The site on Soj, a chromosome-partitioning ATPase from Bifidobacterium, poses a mixed chemical problem. Greasy side chains lie among charges of both signs and stretches of exposed backbone, so a binder must cover nonpolar surface without stranding polar groups. The binder here is a nanobody, and both chains are numbered sequentially. All structures and binding outcomes are computed, with none measured.

Target: MNTNTKTVAFVNLKGGVGKTTSAIGTAEALTRLGRTVTVRDADPSGAATLWAHKAESAGRPLPFGVEVVNRFTVAAPAEEEWVLIDTPPLQTDLVEAAVDAADLVLLVTTTGPIDLERMLETIRQINKPSSVLLTQTRYGTRSLRHAEEFLAENGLARCQETIPYKEAMRLASDEGRFPSASGYGLIARELSDAFAA

Starting nanobody: EVQLVESGGGLVQPGGSLRLSCTTSTSINVFFVMGWYRQAPGKQRELVASIIGGKRIYYADSMKGRFTISRDNARNTVFLEMNNLTTEDTAVYYCNAKTAFLRPNKQDYWGQGTQVTVSS

A model of the two together, with the target as the first chain:
Amino acid sequence: MNTNTKTVAFVNLKGGVGKTTSAIGTAEALTRLGRTVTVRDADPSGAATLWAHKAESAGRPLPFGVEVVNRFTVAAPAEEEWVLIDTPPLQTDLVEAAVDAADLVLLVTTTGPIDLERMLETIRQINKPSSVLLTQTRYGTRSLRHAEEFLAENGLARCQETIPYKEAMRLASDEGRFPSASGYGLIARELSDAFAA
Amino acid sequence: EVQLVESGGGLVQPGGSLRLSCTTSTSINVFFVMGWYRQAPGKQRELVASIIGGKRIYYADSMKGRFTISRDNARNTVFLEMNNLTTEDTAVYYCNAKTAFLRPNKQDYWGQGTQVTVSS
């Protein structure tokens, strides 16, 4: 039993922003750093569970567990050093339980201005430490720079690293594998540093 | 802006006890790390205890068993209960909080400190 388990909840405002990919990618990256990790699938889509099933069927099982949870099991003790929760849509009892179980909430969003405004409203309602993870980014664009400036001007924490748009990342769940050089290695290091207070 | 206000310091005899309080101007639940540091005259500031993620507690080795950190979310307060105090515990005790831990938006907030003096 690991009494110092670190719990991170991955939250989004709408589908298609890479929330499940971010949970799986971060879990994979933490495992490469030698950490023990479990992913708790609380999303009714079941995308994380399906990903794990495809990986196993292809003879390449994920190096970490993925388990379905409900509002009563999402906060259960874990043996692993890390618990990553792939949350359901907001405004459910399950997302409230997942956020309550978490030490940190990662809000996953793209750089769209409407998405950023909605994210600001959502962060004000989260009574937990939170940080923004920008996904589907394109380096050097005005939209990325604007998003970073918006977050800074509003005093919102973010992951220093962003997750770029890549076609291979979009297809990863269909194949049950995770492409190398995903960007989640940097996210895993930022998380590790933050929890090493 | 975020303000941290310490209280509960003072003069105490060796073997005595004190309870320090640190009250935040905002919801305590948004702080990822809250902790206590101390600085004795002529020494560097050192960590005493911290709460990470609102529930994981760390103590510096010399404080284990004597000091207890806790928090009361409803009162926006973190506490340090200090027992079996010795003259070596004489220092200014500082409350610390971090609201945004990922760079570049890492933010540390410090209180002004409360004096603890342990003497016969």
């Amino acid at each position: 039993m690991n009494t110092n388990t670190k719990t991170v909840a991955f939250v989004n405002l709408k589908g298609g922003v890479g929330k499940t990919t971010s949970a799986i990618g971060t879990a994979e990256a933490l495992t490469r750093l030698g950490r023990t990790v479990t992913v708790r699938d609380a999303d009714p889509s079941g995308a994380a569970t399906l990903w794990a099933h495809k990986a196993e069927s292809a003879g390449r099982p994920l190096p970490f567990g993925v388990e379905v949870v409900n509002r009563f099991t999402v906060a259960a003790p874990a043996e692993e050093e890390w618990v990553l929760i792939d949350t359901p849509p907001l405004q459910t009892d399950l997302v409230e339980a997942a956020v309550d179980a978490a030490d940190l909430v990662l809000l996953v969003t793209t750089t769209g201005p409407i998405d950023l405004e909605r994210m600001l409203e959502t962060i004000r309602q989260i009574n937990k430490p939170s940080s923004v993870l920008l996904t589907q980014t394109r380096y050097g664009t005005r939209s990325l720079r604007h998003a970073e400036e918006f977050l800074a001007e509003n005093g919102l924490a973010r992951c220093q690293e962003t997750i770029p748009y890549k076609e291979a990342m979009r297809l990863a769940s269909d194949e049950g594998r995770f492409p190398s050089a995903s960007g989640y290695g940097l996210i895993a290091r930022e998380l590790s540093d933050a929890f090493a207070a | 802006e975020v303000q941290l206000v310490e209280s509960g310091g003072g003069l105490v005899q060796p073997g005595g006890s004190l309870r320090l309080s640190c009250t935040t101007s905002t919801s305590i639940n948004v702080f990822f790390v809250m902790g206590w540091y101390r600085q004795a005259p002529g020494k560097q500031r050192e960590l005493v205890a911290s709460i990470i993620g609102g529930k994981r507690i760390y103590y510096a080795d010399s404080m284990k068993g004597r000091f207890t950190i806790s928090r009361d979310n409803a009162r926006n307060t973190v506490f340090l209960e200090m027992n079996n105090l010795t003259t070596e515990d004489t220092a200014v005790y500082y409350c610390n909080a971090k609201t945004a831990f990922l760079r570049p938006n890492k933010q540390d907030y410090w209180g002004q400190g409360t004096q603890v003096t342990v003497s016969s």

Each design makes swaps in the nanobody and is compared with the baseline, the best design so far.

What happens with Asn29 to Thr in CDR1, Arg56 to Lys in CDR2 and Pro104 to Thr in CDR3?

Result: Predicted binding is about unchanged. Thr29 keeps touching target Asn127, adds Lys128 and pairs backbones with Ser130. Lys56 retains a hydrogen bond to target Thr5's backbone but loses packing on Asn4, Asp103 and Phe195, while Thr104 loosens from target Gln160. These changes may cancel, and the starting baseline stays.

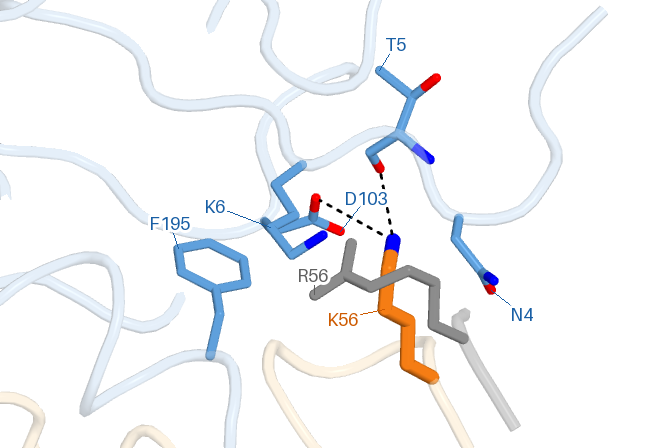
Arg56 to Lys near target Thr5 and Asp103, with the old side chain gray, the new orange and target residues blue. Dashes in these pictures mark polar contacts in a single prediction; some don't hold up in repeat predictions, and the text doesn't count them.

How do Phe32 to Pro, Arg56 to Asn and CDR3's Phe101 to Ile fare together?

Result: They bring a large predicted loss. No reliable pose emerges. Both phenylalanines lay against target Leu104 and Ala194, so shrinking them together may uncover this nonpolar patch.

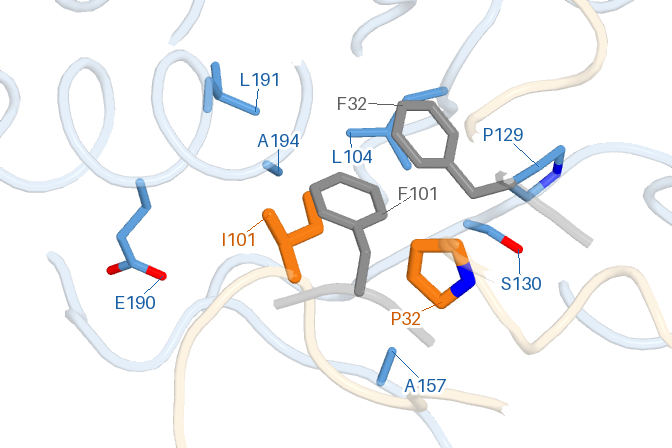
Phe101 to Ile and Phe32 to Pro near target Leu104, Pro129 and Ala194.

What about Phe32 to Tyr, Lys55 to Ile and Leu102 to Asp?

Result: The design is predicted to bind much more weakly. Its placement is uncertain. Ile cannot reproduce Lys55's hydrogen bond to target Ala101's backbone, and Asp puts negative charge where Leu102 touched target Glu190. Either could contribute.

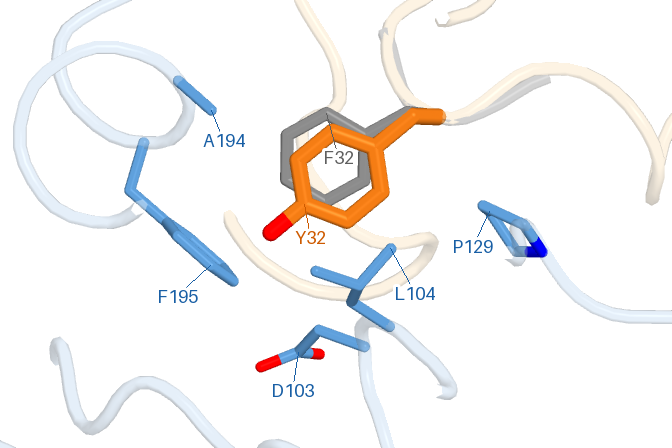
Phe32 to Tyr, overlaid on the earlier pose, near target Leu104 and Phe195.

What follows from Val30 to Gln, Phe32 to Asp and Ala100 to Phe?

Result: This design falls far behind in the prediction. No pose is trustworthy, but Asp32 plausibly suits neither target Phe195's greasy ring nor Asp103's negative charge. The other two positions had little contact to lose.

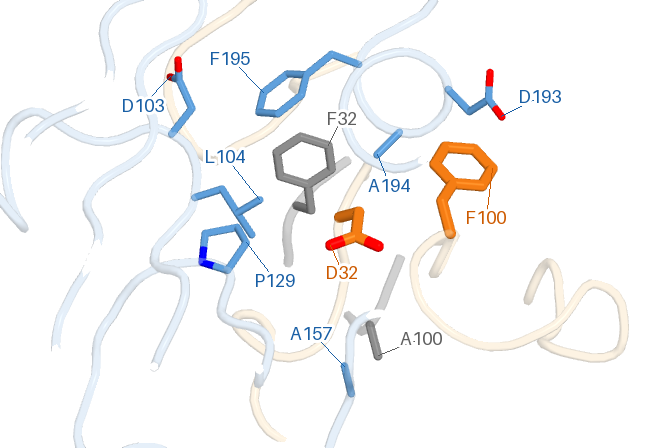
Phe32 to Asp and Ala100 to Phe near target Asp103, Ala157 and Phe195.

How does Val30 to Asp do with Phe31 to Tyr and Arg56 to Lys?

Result: The trio is predicted to be harmful. It has no dependable pose. Lys56 was tolerated earlier, which casts suspicion on the CDR1 swaps, though their sparse original contacts explain little.

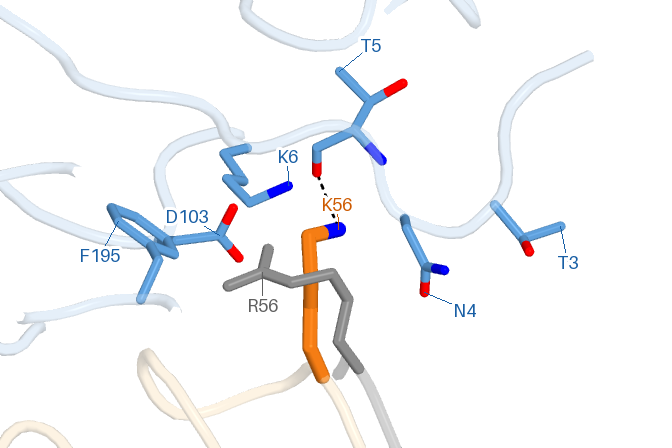
Arg56 to Lys near target Asn4, Thr5 and Asp103.

What comes of Phe32 to Tyr, Leu102 to Tyr and Arg103 to Lys?

Result: The predicted loss is large. The binder's position is unresolved. Tyr32 adds a hydroxyl at a mostly nonpolar patch, and Tyr102 adds bulk where leucine met target Ser131, Arg158 and Cys159, but neither effect is isolated.

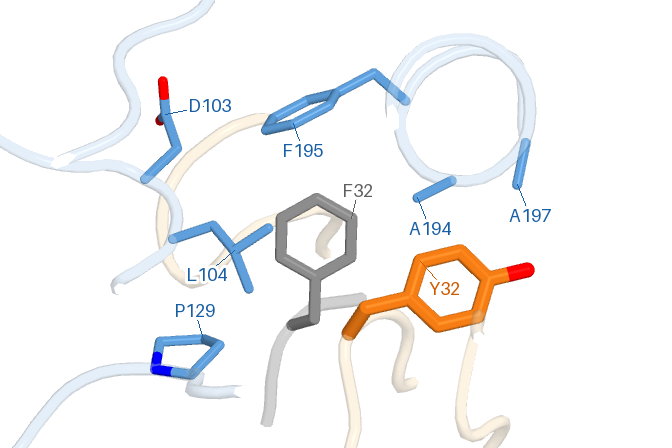
Phe32 to Tyr near target Leu104, Ala194 and Phe195.

What do Phe31 to Ala, Lys55 to Ser and Pro104 to Ser do?

Result: Weaker binding is predicted. No convincing pose forms. Ser55 is probably too short to reach target Ala101, and Pro104's packing on target Gln160 may go too.

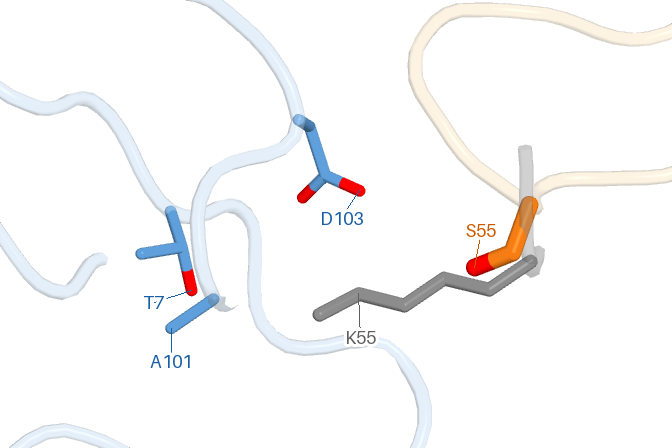
Lys55 to Ser near target Thr7, Ala101 and Asp103.

What does Asn105 to Phe, in CDR3, do alone?

Result: It is predicted to be harmless, leaving the baseline unchanged. Neither side chain steadily touches the target, so the added ring has nothing to cover.

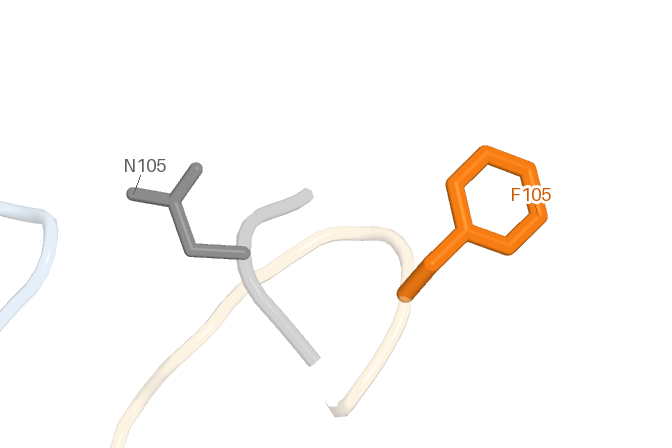
Asn105 to Phe, with the old binder overlaid on the new pose and no target residue close enough to draw.

What does Asn29 to Phe do alone?

Result: Predicted binding is far weaker. Asn29 sat against target Asn127, and with Phe no credible pose remains. A large nonpolar ring seems ill suited to this polar loop.

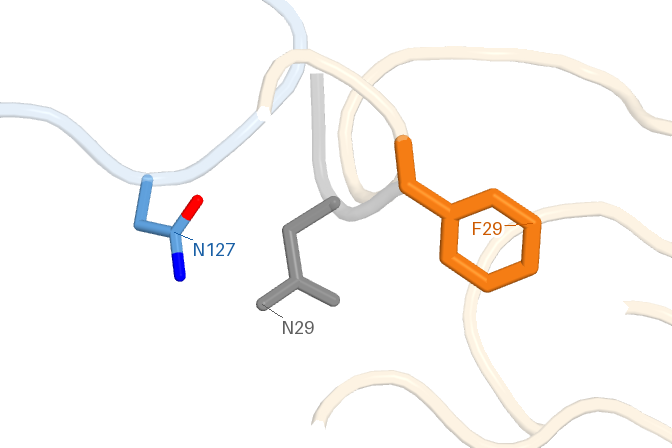
Asn29 to Phe, overlaid on the earlier pose, beside target Asn127.

How does Arg56 to Asp fare?

Result: It comes out behind in the prediction. Arg56 bonded to target Thr5's backbone and lay against Asp103. The new pose is uncertain, but aspartate lacks a side-chain hydrogen-bond donor and would probably repel target Asp103.

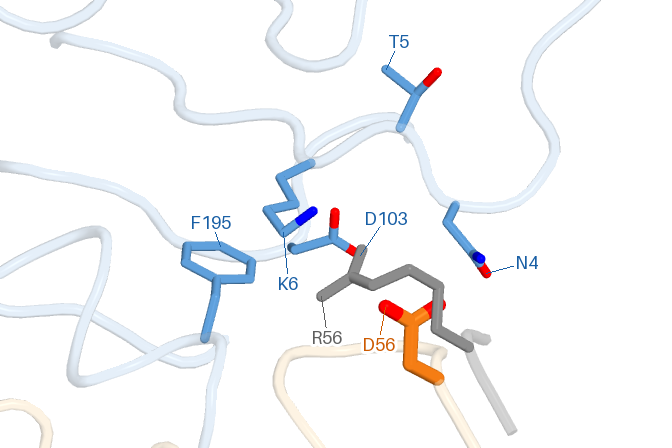
Arg56 to Asp near target Thr5, Lys6 and Asp103.

How does Arg103 to Ser fare?

Result: It gives a large predicted gain and becomes the baseline. Arg103 only brushed target Arg158, Cys159, Gln160 and Glu190. Ser103 just grazes Arg158, while binder Ala100 now packs against target Leu104. Removing a bulky positive group near another arginine may let the loop settle.

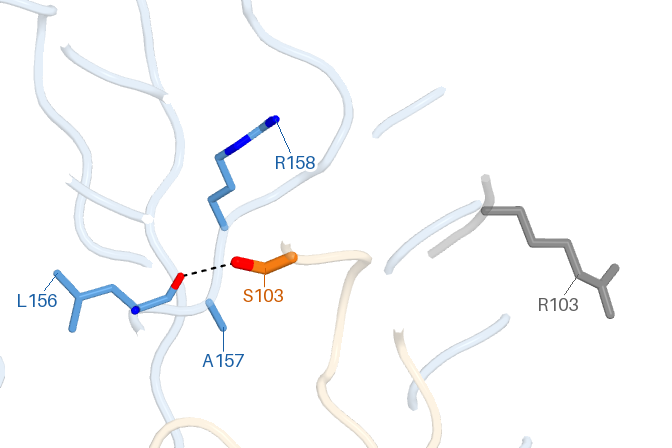
Arg103 to Ser near target Ala157 and Arg158, with the old binder overlaid on the new pose.

With Ser103 carried forward, what do Asn29 to Tyr, Gly53 to Asn and Leu102 to Tyr do?

Result: They are predicted to be very harmful. In this baseline, Asn29 hydrogen-bonds to the backbones of target Ile126 and Ser130, and Tyr29 loses the Ile126 bond. Binder Lys55 and framework Asn73 also lose bonds to target Ala101 and Asn127. Asn53 adds packing on target Lys128 and Pro129, and Tyr102 pairs backbones with target Arg158, apparently without compensating.

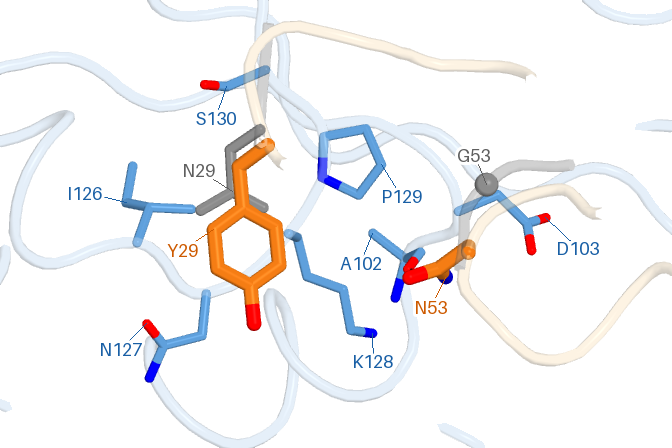
Asn29 to Tyr and Gly53 to Asn near target Ile126, Asn127 and Pro129.

What about Asn29 to Tyr, Lys55 to Trp and Ala100 to Tyr?

Result: The prediction puts this design far behind. It yields no reliable pose. Three large rings may crowd the interface, and Trp cannot supply the baseline's salt bridge between Lys55 and target Asp103.

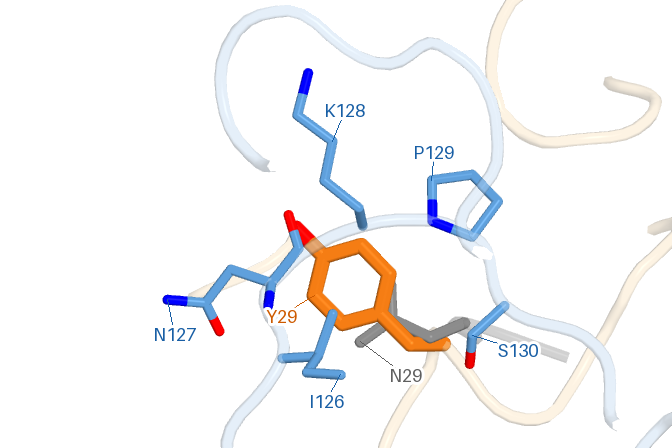
Asn29 to Tyr near target Ile126, Asn127 and Ser130.

What follows from Phe32 to Trp?

Result: The design is predicted to bind more weakly. Trp32 keeps the old packing, adds target Pro129 and hydrogen-bonds to Ala194's backbone. Despite some gains elsewhere, binder Lys55 loses its salt bridge, Asn29 leaves target Lys128 and Thr99 leaves target Ala157. The bigger ring may displace its neighbours.

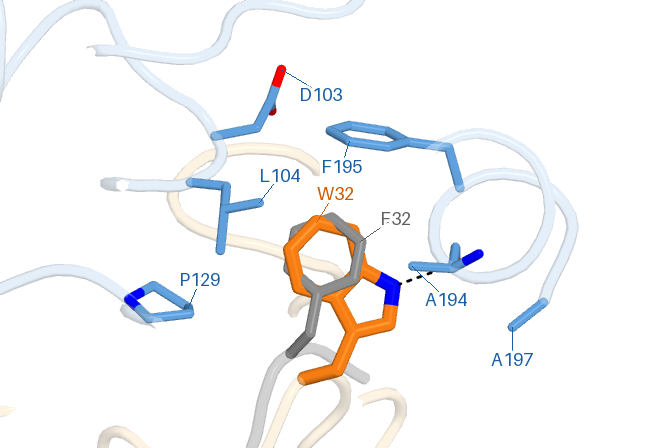
Phe32 to Trp near target Pro129, Ala194 and Phe195.

What follows from Asn29 to Ser?

Result: This is a predicted loss. Ser29 retains only packing on target Asn127, without the Ile126 and Ser130 bonds. Binder Asn73 and Arg56 lose hydrogen bonds to target Asn127 and Asn4. Being small and polar seems insufficient here.

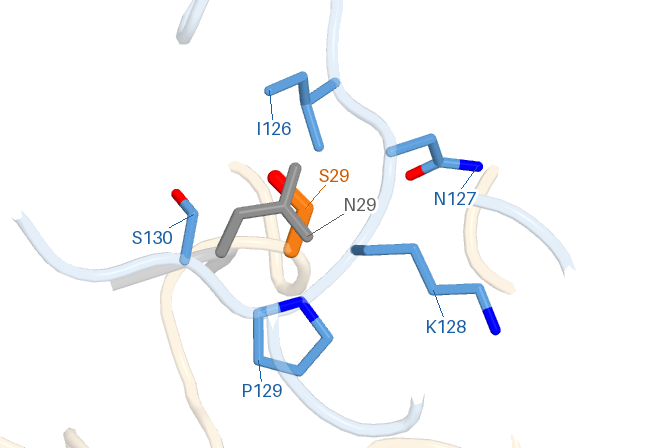
Asn29 to Ser near target Ile126, Asn127 and Ser130.

How do Asn29 to Glu, Val30 to His and Ser103 to Trp fare?

Result: Much weaker binding is predicted. The pose is unresolved. Glu29 lacks asparagine's side-chain donor, and Trp103 restores bulk near target Arg158, but the blame cannot be divided.

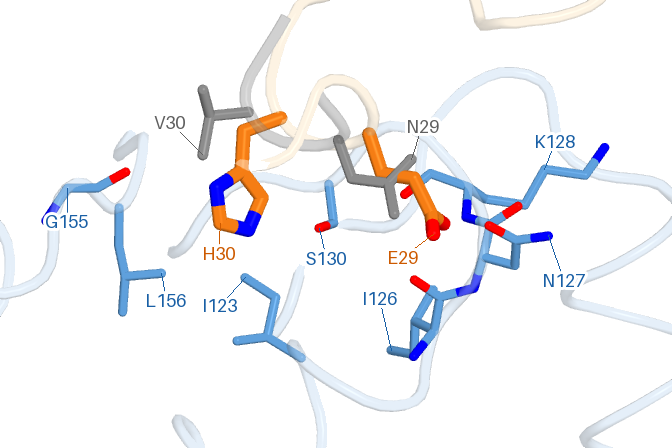
Asn29 to Glu and Val30 to His, overlaid on the earlier pose, near target Ile126, Ser130 and Leu156.

How do Phe32 to Leu, Arg56 to Asn and Asn105 to Ser fare?

Result: The design is predicted to bind more tightly and becomes the baseline. Leu32 keeps target Leu104, Ala194 and Phe195, trading contact with Asp103 for Pro129. Asn56 keeps the Thr5 backbone bond, hydrogen-bonds to target Asp103 and removes a positive charge near target Lys6. Binder Gly54 and Lys55 add backbone bonds to Asp103, and Lys55 reaches target Thr7. Ser105 has no steady contact. The richer polar network may explain the gain, but no swap earns sole credit, and Asn56 also appeared in an earlier predicted loss.

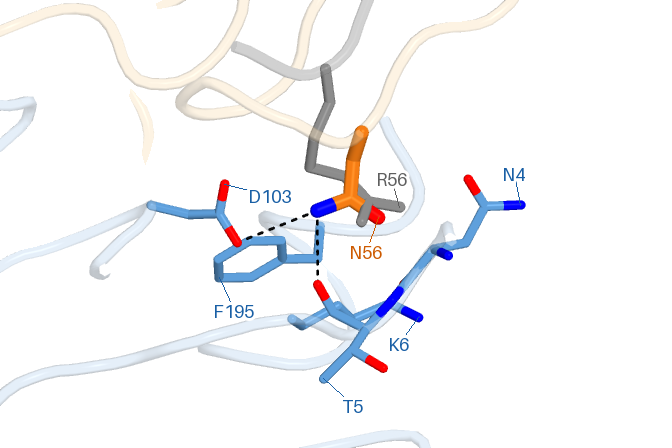
Arg56 to Asn near target Thr5, Lys6 and Asp103.

This design is the best overall, far ahead of the start in the prediction and with a confidently modelled interface. It carries Phe32 to Leu, Arg56 to Asn, Arg103 to Ser and Asn105 to Ser.

Final nanobody: EVQLVESGGGLVQPGGSLRLSCTTSTSINVFLVMGWYRQAPGKQRELVASIIGGKNIYYADSMKGRFTISRDNARNTVFLEMNNLTTEDTAVYYCNAKTAFLSPSKQDYWGQGTQVTVSS

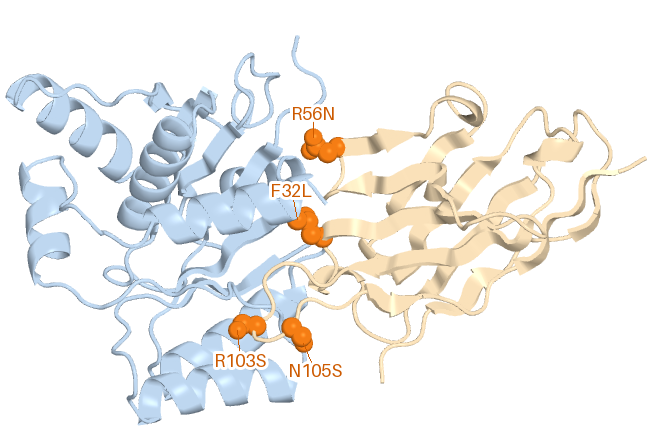
The final complex, with the target pale blue, the binder pale orange and changed side chains as orange spheres.

The predictions favor a nonpolar centre flanked by well-placed hydrogen bonds. Binder Leu32 and Phe101 cover the patch around target Leu104 and Ala194, with Ile52 against target Phe195. Asn29 and Asn73 hold the target's Ile126 to Ser130 loop. Positive Lys55 and neutral Asn56 engage target Asp103 and nearby backbone, while Leu102 pairs backbones with target Arg158. Binder position 103 does best with a small, uncharged side chain, and 105 appears tolerant. The predictions argue against aromatic rings or serine at 29, tryptophan at 32 and aspartate at 56, and, less certainly, against polar groups at 32 or giving up Lys55.